# Mutating a nanobody against a bacterial peptidyl-prolyl cis-trans isomerase

The target is a bacterial peptidyl-prolyl cis-trans isomerase: MSLRKTSFWLITLTLAAAIVAADDNPVVVVETNFGNIRIELLPSSSPISVANFLEYVKDGFYEGTIFHRVVKGTMIQGGGFTPGLQQKKAREPIKNEARNRVKNRKGTVAMARTSGINTATAQFFINTGDNREFDHKSMDLRKFGYTVFGKVIEGMDVVELIENIKTTKRNGMRNVPSVHVVIMTVRLVD

The starting nanobody, numbered sequentially rather than by an antibody scheme: QWQLVESGGGLVQAGGSLRLSCTASGFTLSNAFVGWYRQTAGNEREWVAFISSEGRTAYADSVKGRFTISRDNAKNTVYLQMNSLKPEDTAVYYCAAQHVITGKTSWGQGTPVTVSS

Here is the predicted structure of the unmutated complex.
């Protein structure tokens, strides 16, 4: 019985078909005590930031953290602090991907960071306005911008509810919501 | 006219268990976001656990696996089951119900828990 060399090629084709992955963008749900926010992540535009965010989601890092900073007309920021305003220990910082040219517009989700360009870790913000000042303009520190890595696809009414919470100064921090806005969980949707 | 009353605190040996209750009067807890907090002398209140109106729970890292928050809407009560208690769990425990829109938080009086070594 002669072995058919064409049978070997059919096995190879089956293996190649098995490695073709679905390309739908990942979707997460940020479940808060004020309601749910559904976010489409943008791995083609922001692969480093999306991978980093999903590692925190997988670890359950965001559970019990708060939106600790709200600037009406600009953004809501969270994912780094406990209700007592203690900062959780994060992983190493990631490279800033703001050069991807995805703009900071109402409903987009971006990485928060300190003054250094490559300092983002866990914290993120949701733009509640068209924040052109957050867009990448140049390599200069003050003009480098913030990486957009997602967009709200459902629950912008929840984001706006949070945006309008009265804020106060607490533990030396400004713009702290006067009631806790708690991230109960962040879960990846199948 | 919201009132919250905690009960079930007391003295317990390390490794023991207690169940705290938080019962509301003047309003229903079934649609409220409810939290347990604890406070030691000279310190700010520390978050312990949350339960949403839909029953989703979250816990502080220090209590995960040992404490369980639950609700019984028929009794208008939220519970904190505390197992494997440690001396560092010694505190006054408070429940709080949070209004989603108004930003108002109503607190109970607190129930003391002492865990002896």
């Amino acid at each position: 019985m002669s072995l058919r060399k064409t049978s070997f090629w059919l096995i190879t084709l089956t293996l190649a078909a098995a490695i073709v992955a679905a390309d739908d963008n990942p979707v997460v749900v940020v479940e808060t005590n004020f309601g749910n926010i559904r976010i489409e992540l943008l791995p083609s535009s922001s692969p480093i930031s999306v991978a980093n965010f999903l590692e925190y989601v997988k670890d359950g890092f965001y559970e019990g953290t708060i939106f600790h900073r709200v600037v009406k007309g600009t953004m809501i920021q969270g994912g780094g602090f406990t209700p007592g305003l203690q900062q959780k220990k994060a992983r190493e910082p990631i490279k800033n991907e703001a050069r991807n040219r995805v703009k900071n517009r109402k409903g987009t989700v971006a990485m928060a960071r300190t003054s250094g360009i490559n300092t983002a870790t866990a914290q993120f913000f949701i733009n509640t306005g068209d924040n052109r000042e957050f867009d990448h303009k140049s390599m200069d520190l003050r003009k480098f911008g913030y990486t957009v890595f997602g967009k709200v696809i459902e629950g912008m009414d929840v984001v706006e509810l949070i945006e309008n919470i009265k804020t106060t100064k607490r533990n030396g921090m400004r713009n702290v919501p006067s009631v806790h806005v708690v991230i109960m969980t962040v879960r990846l949707v199948d | 006219q919201w009132q919250l009353v905690e009960s079930g605190g007391g003295l317990v040996q390390a490794g023991g268990s207690l169940r705290l209750s938080c019962t509301a009067s003047g309003f229903t807890l079934s649609n409220a976001f409810v939290g347990w907090y604890r406070q030691t002398a000279g310190n700010e209140r520390e978050w312990v656990a949350f339960i949403s109106s839909e029953g989703r729970t979250a816990y502080a890292d220090s209590v995960k696996g040992r404490f369980t928050i639950s609700r019984d809407n028929a009794k208008n009560t939220v519970y904190l089951q505390m197992n494997s208690l440690k001396p560092e769990d010694t505190a006054v425990y408070y429940c709080a119900a949070q209004h989603v829109i108004t930003g108002k938080t109503s607190w109970g009086q607190g129930t003391p828990v002492t865990v002896s070594s």

All structures and binding effects here are computed predictions, and experiments might show something different.

## Glutamate in place of Gln98

In the starting nanobody, the first reference, Gln98 of CDR3 rests on the target's Val179 and hydrogen-bonds to the backbone of its His180. Glutamate in its place is predicted to be harmful. The mutation adds a negative charge with little change in shape, but no reliable pose emerges to explain the loss.

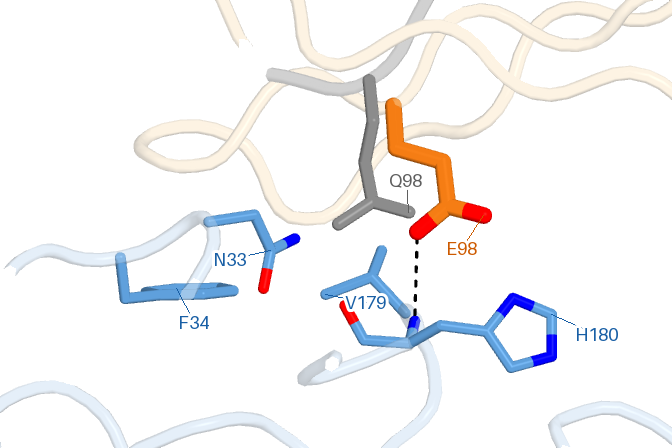
Glutamate (orange) in place of Gln98 (gray), with target residues Asn33, Phe34, Val179 and His180 in blue. The close-ups each come from a single predicted structure, whose polar contacts are dashed; the description keeps to bonds found in a majority of the models.

## Methionine in place of Ala58

This design puts methionine in place of Ala58, a CDR2 residue lying against the target's Glu63 and Met184. The predicted effect is harmful. The binder's placement becomes uncertain, perhaps because so long a side chain does not fit here.

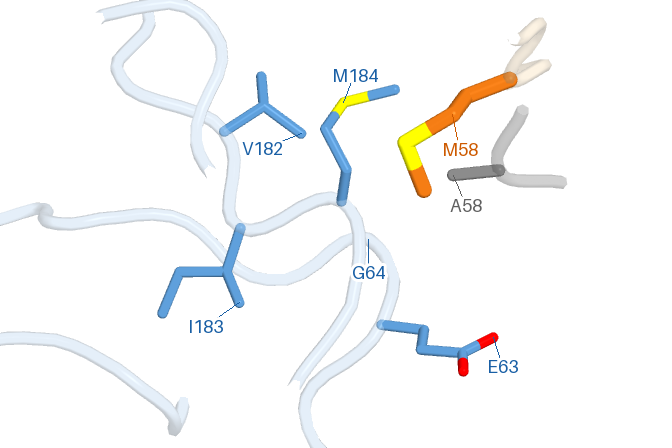
Methionine in place of Ala58, with target residues Glu63, Gly64, Val182, Ile183 and Met184.

## Methionine, histidine and leucine in place of Phe33, Phe50 and Val100

Methionine replaces Phe33 of CDR1, which touches the target's Asn33, Val182 and Met184. Histidine replaces Phe50 of CDR2, which covers target Pro83 and Val182, and leucine replaces Val100 of CDR3, which meets target Phe34. Together they are predicted to be very harmful. No dependable pose results, and the loss cannot be assigned to any one mutation.

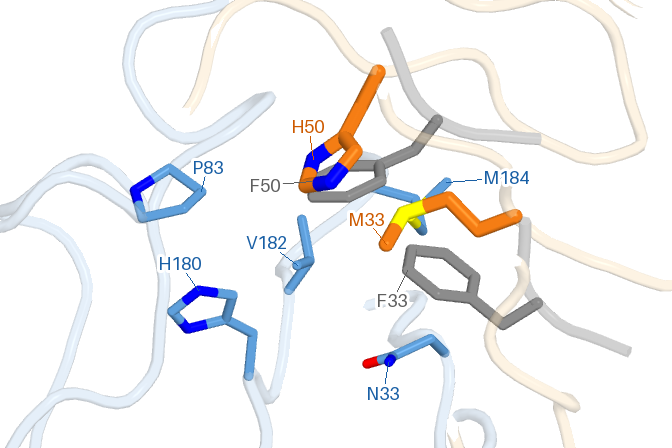
Methionine and histidine in place of Phe33 and Phe50, with target Asn33, Pro83, His180, Val182 and Met184.

## Histidine in place of Phe33

Here the only mutation is histidine in place of Phe33, the ring against the target's Asn33, Val182 and Met184. It is predicted to be severely harmful, and the complex has no trustworthy arrangement. A polar ring may be poorly suited to lie beside valine and methionine.

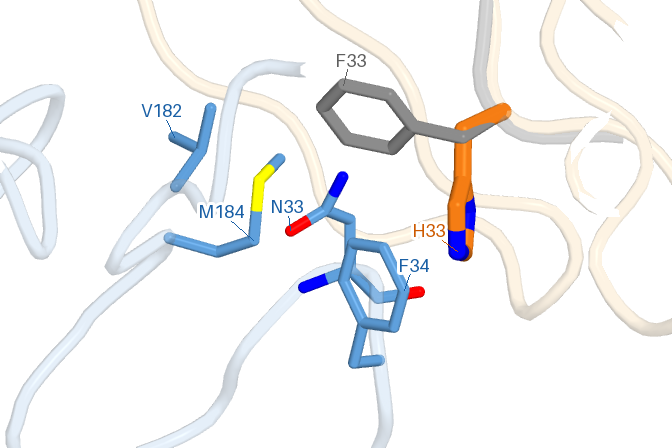
Histidine in place of Phe33, laid onto the reference pose, with target Asn33, Phe34, Val182 and Met184.

## Phenylalanine in place of Val100

The binder's Val100 leans on the target's Phe34, and phenylalanine in its place offers an aromatic partner. The mutation is predicted to be harmful. Its contacts cannot be read with confidence, though the ring may be too bulky for the space.

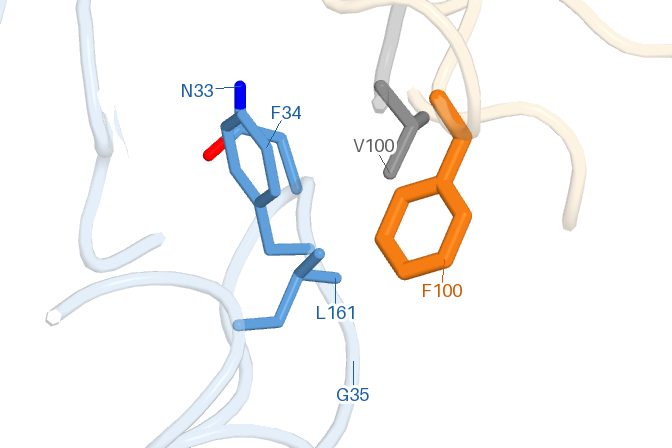
Phenylalanine in place of Val100, laid onto the reference pose, with target Asn33, Phe34, Gly35 and Leu161.

## Arginine in place of Gln98

Arginine in place of Gln98 lengthens the side chain that meets the target's Val179 and His180 backbone. This is predicted to be very harmful, leaving the pose unresolved. The extra length or the positive charge may prevent the fit that glutamine achieves.

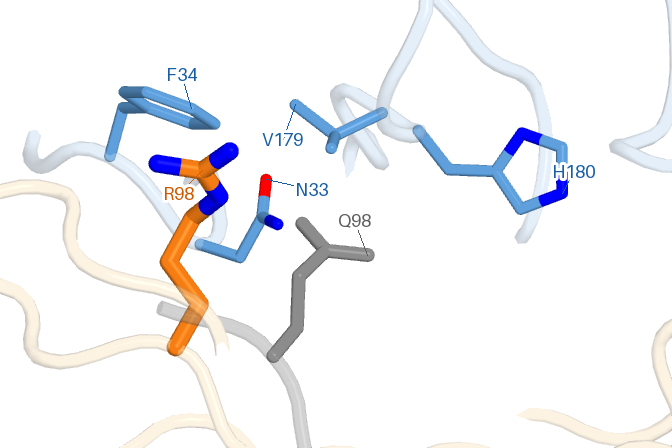
Arginine in place of Gln98, with target Asn33, Phe34, Val179 and His180.

## Leucine in place of Phe33

Leucine in place of Phe33 presents a smaller, aliphatic group where the ring touches the target's Asn33, Val182 and Met184. It is predicted to be very helpful, and this design becomes the reference.

Leu33 keeps only the contact with target Asn33, and the binder's Val100 loses its contact with target Phe34. Lost contacts do not explain a gain, but a compact nonpolar residue may let the surrounding interface settle more comfortably.

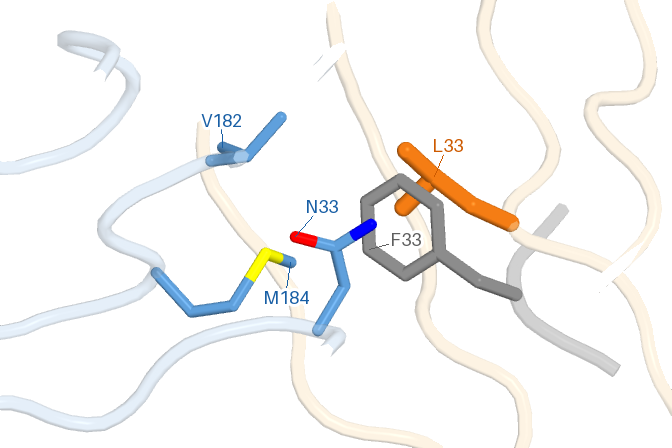
Leucine in place of Phe33, with target Asn33, Val182 and Met184.

## Isoleucine in place of Gly103

Gly103 in CDR3 only grazes the target's Val179. Putting isoleucine there is predicted to be harmful. Ile103 does rest on that valine, and the binder's Val100 regains target Phe34, so the contacts do not account for the result. A branched side chain might strain a loop that is relaxed with glycine.

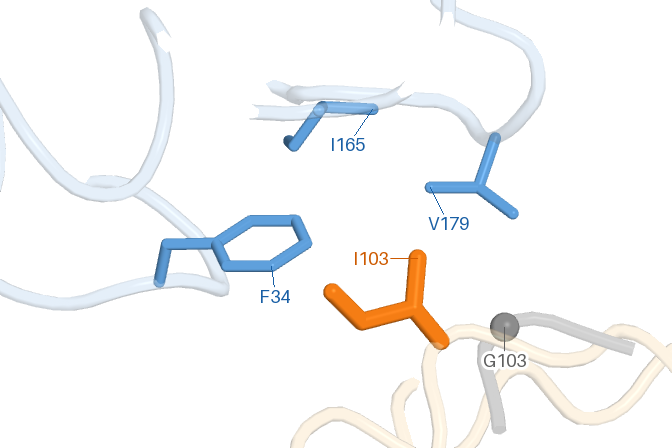
Isoleucine in place of Gly103, with target Phe34, Ile165 and Val179.

## Tryptophan in place of Arg56

Arg56 in CDR2 forms a salt bridge with the target's Glu31. Tryptophan in place of Arg56 is predicted to be highly harmful, and no credible pose remains. A broad, rigid ring is probably a poor substitute for a flexible polar chain beside this carboxylate.

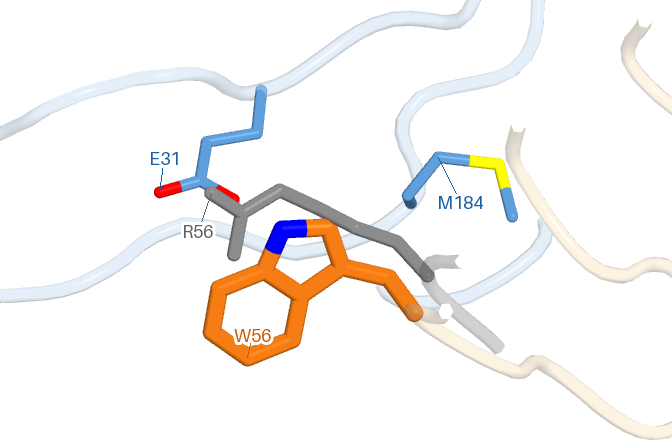
Tryptophan in place of Arg56, with target Glu31 and Met184.

## Valine, leucine and serine in place of Leu33, Phe50 and Arg56

Three binder side chains shrink: valine replaces Leu33 beside target Asn33, leucine replaces Phe50 over target Pro83 and Val182, and serine replaces Arg56 opposite target Glu31. The combination is predicted to be very harmful. The binder cannot be placed reliably, possibly because too much contact surface disappears at once.

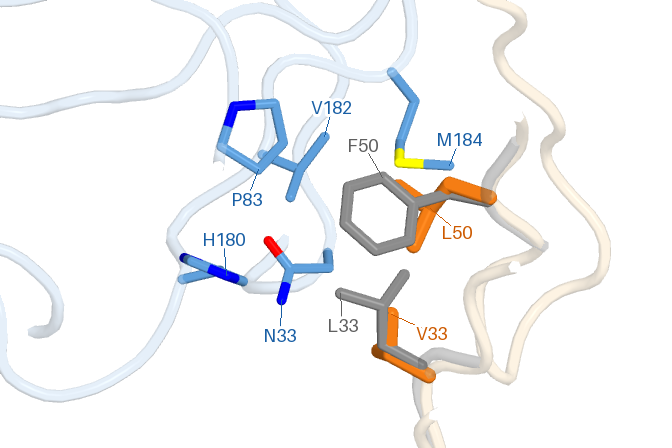
Valine and leucine in place of Leu33 and Phe50, laid onto the reference pose, with target Asn33, Pro83, His180, Val182 and Met184.

## Glutamate in place of Gln98, alongside Leu33

In the reference, which now carries Leu33, Gln98 touches the target's Val179 and His180 and bonds to the latter's backbone. Glutamate in its place is predicted to be helpful, and the design becomes the new reference.

Glu98 gives up target Val179 but hydrogen-bonds to both the backbone and the side chain of His180, while the binder's Val100 returns to target Phe34. The added bond plausibly supplies the gain. Since the same mutation is unfavorable alongside Phe33, its value appears to depend on how the rest of the binder sits.

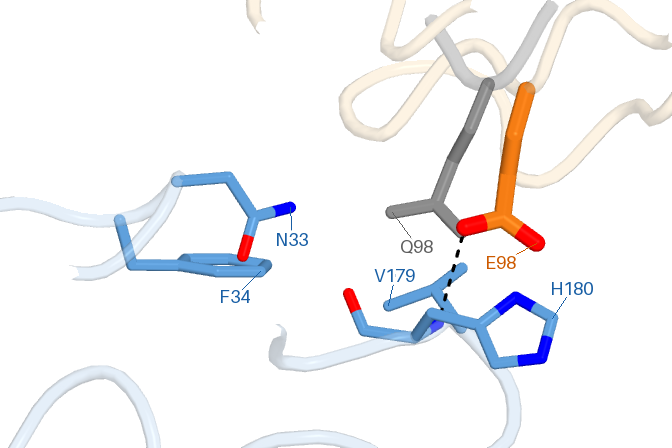
Glutamate in place of Gln98, with target Asn33, Phe34, Val179 and His180.

## Leucine in place of Gly103

The binder's Gly103 still just brushes the target's Val179. With leucine in its place, the predicted effect is harmful. Leu103 reaches target Phe34 and Val179, and the binder's Leu33 picks up target Met184. These additions leave the loss unexplained, and show that more contact need not make a better design.

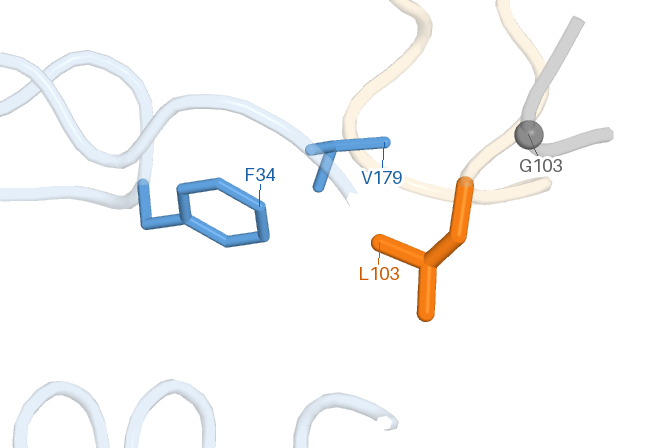
Leucine in place of Gly103, with target Phe34 and Val179.

## Asparagine, histidine and aspartate in place of Phe50, Thr57 and Glu98

Asparagine replaces Phe50, now lying on the target's Pro83, His180 and Val182. Histidine replaces Thr57 of CDR2, which skims target Glu63 and Met184, and aspartate replaces Glu98, the partner of target His180. This set is predicted to be severely harmful and yields no convincing pose. Losing the ring or shortening the acid could each matter, but neither is tested alone.

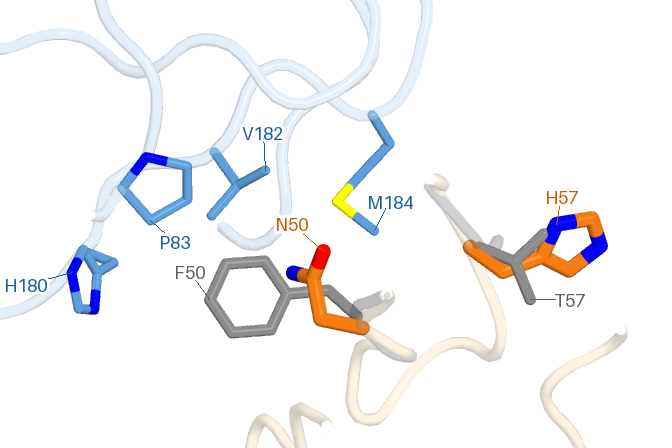
Asparagine and histidine in place of Phe50 and Thr57, laid onto the reference pose, with target Pro83, His180, Val182 and Met184.

## Arginine, glutamine and serine in place of Leu33, Phe50 and Arg56

This design has arginine in place of Leu33, next to target Asn33; glutamine in place of Phe50, on target Pro83, His180 and Val182; and serine in place of Arg56, now resting on target Met184. A very harmful effect is predicted, with the binder's position in doubt. Making two hydrophobic positions polar is a plausible cause, although the three effects cannot be separated.

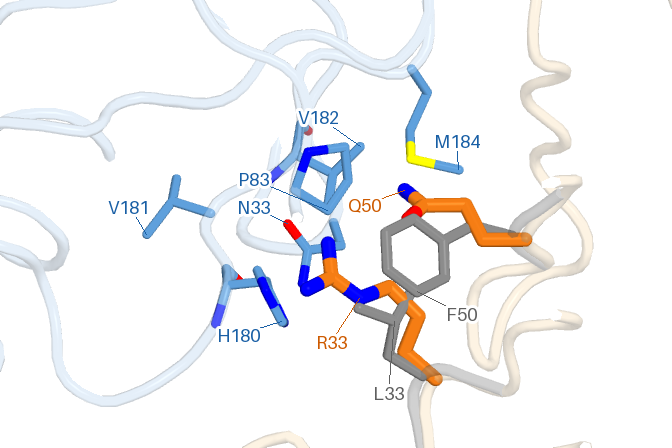
Arginine and glutamine in place of Leu33 and Phe50, laid onto the reference pose, with target Asn33, Pro83, His180, Val182 and Met184.

## Valine in place of Ala58

Valine in place of Ala58 adds modest bulk against the target's Glu63 and Met184. It is predicted to be harmless, with no clear gain, so the reference stays. Val58 touches target Gly64 and Met184. Meanwhile the binder's Trp47 and Ser52 part from target Gly64 and Asn33, respectively, and its Tyr59 loses a backbone hydrogen bond to target Glu63. Gains and losses may cancel.

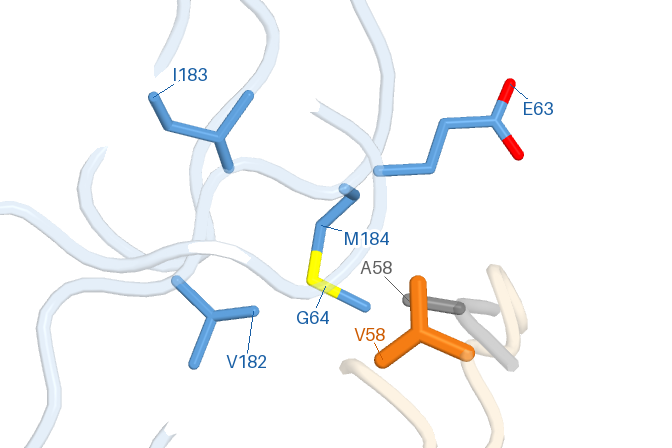
Valine in place of Ala58, with target Glu63, Gly64, Val182, Ile183 and Met184.

## Aspartate in place of Glu54

Glu54 in CDR2 has no lasting contact with the target. Aspartate in its place is predicted to be harmless but no improvement, and is not kept. Asp54 also finds no steady partner, which probably explains why so little changes.

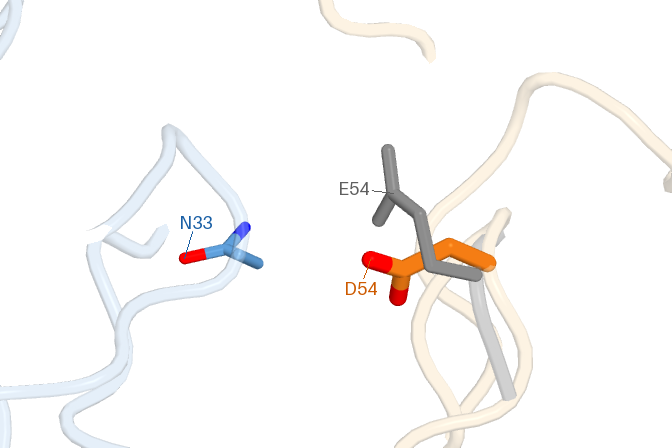
Aspartate in place of Glu54, with target Asn33.

## Glutamine in place of Arg56

Glutamine in place of Arg56 removes a positive charge from a side chain lying along the target's Met184. The change is predicted to be harmless, essentially neutral, and the reference keeps arginine. Gln56 retains that contact and hydrogen-bonds to target Glu31, suggesting that a flexible polar residue can serve here without a charge.

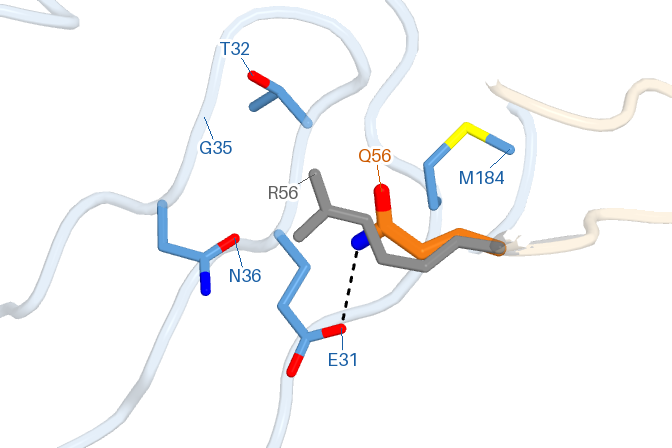
Glutamine in place of Arg56, with target Glu31, Thr32, Gly35, Asn36 and Met184.

## Valine, leucine and valine in place of Ala58, Gly103 and Thr105

Valine replaces Ala58, against the target's Glu63 and Met184; leucine replaces Gly103, at the edge of target Val179; and valine replaces Thr105, a CDR3 residue with no regular target contact. Together they are predicted to be helpful, and all three enter the reference.

Val58 meets target Glu63, Gly64 and Met184, Leu103 covers target Phe34 and Val179, and Val105 lightly brushes that same valine. The binder's Ser52 shifts from target Asn33 to Met184, its Trp47 leaves target Gly64, and its Arg56 nears the like-charged target Arg187. Broader nonpolar contact may explain the benefit. Neither Val58 nor Leu103 helps singly, and Val105 is never tested alone, so no one mutation earns the credit.

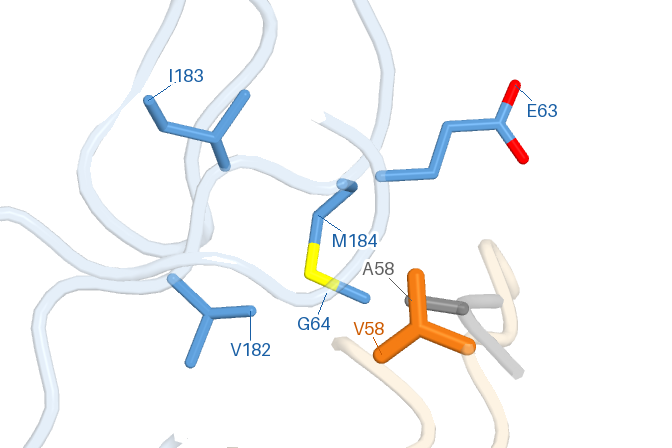
Valine in place of Ala58, with target Glu63, Gly64, Val182, Ile183 and Met184.

## What the target wants from a binder

The best design carries Leu33, Val58, Glu98, Leu103 and Val105. It has a confidently modelled interface and is predicted to be far better than the start.

Its sequence: QWQLVESGGGLVQAGGSLRLSCTASGFTLSNALVGWYRQTAGNEREWVAFISSEGRTVYADSVKGRFTISRDNAKNTVYLQMNSLKPEDTAVYYCAAEHVITLKVSWGQGTPVTVSS

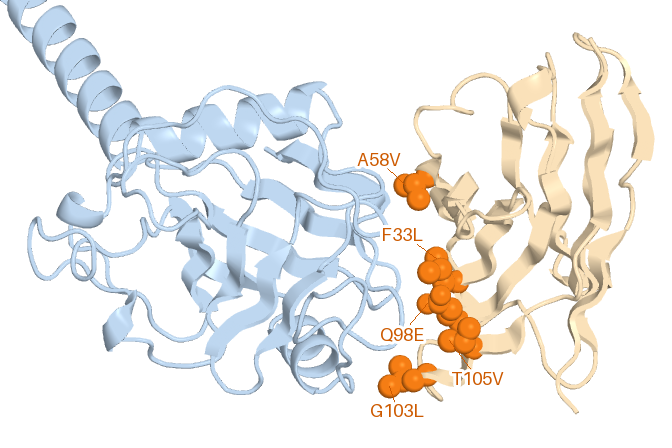
The whole final complex, with the target pale blue, the binder pale orange and the side chains that differ from the start as orange spheres.

The predictions favor a closely fitted nonpolar surface along the target's stretch from Val179 to Met184 and the nearby Asn33, Phe34 and Pro83. At binder position 33, leucine gives the largest predicted gain, while histidine is strongly disfavored. Trp47 and Phe50 cover target Pro83, and Phe50 seems worth keeping, although its replacements all come with other mutations. Against target Phe34, valine is preferred to phenylalanine at position 100.

For polar contacts, the predictions favor glutamate at binder position 98, bonded to target His180, once Leu33 is present. Position 56 accepts arginine or glutamine, either of which can lie along target Met184 and reach Glu31. Val58, Leu103 and Val105 are favored as a group.

The mutations to avoid, on these predictions, mostly add bulk: tryptophan at binder position 56, methionine at 58, arginine at 98, and isoleucine or leucine alone at 103. Because preferences can shift as the binder changes, a mutation disfavored in one design can be worth testing again in another.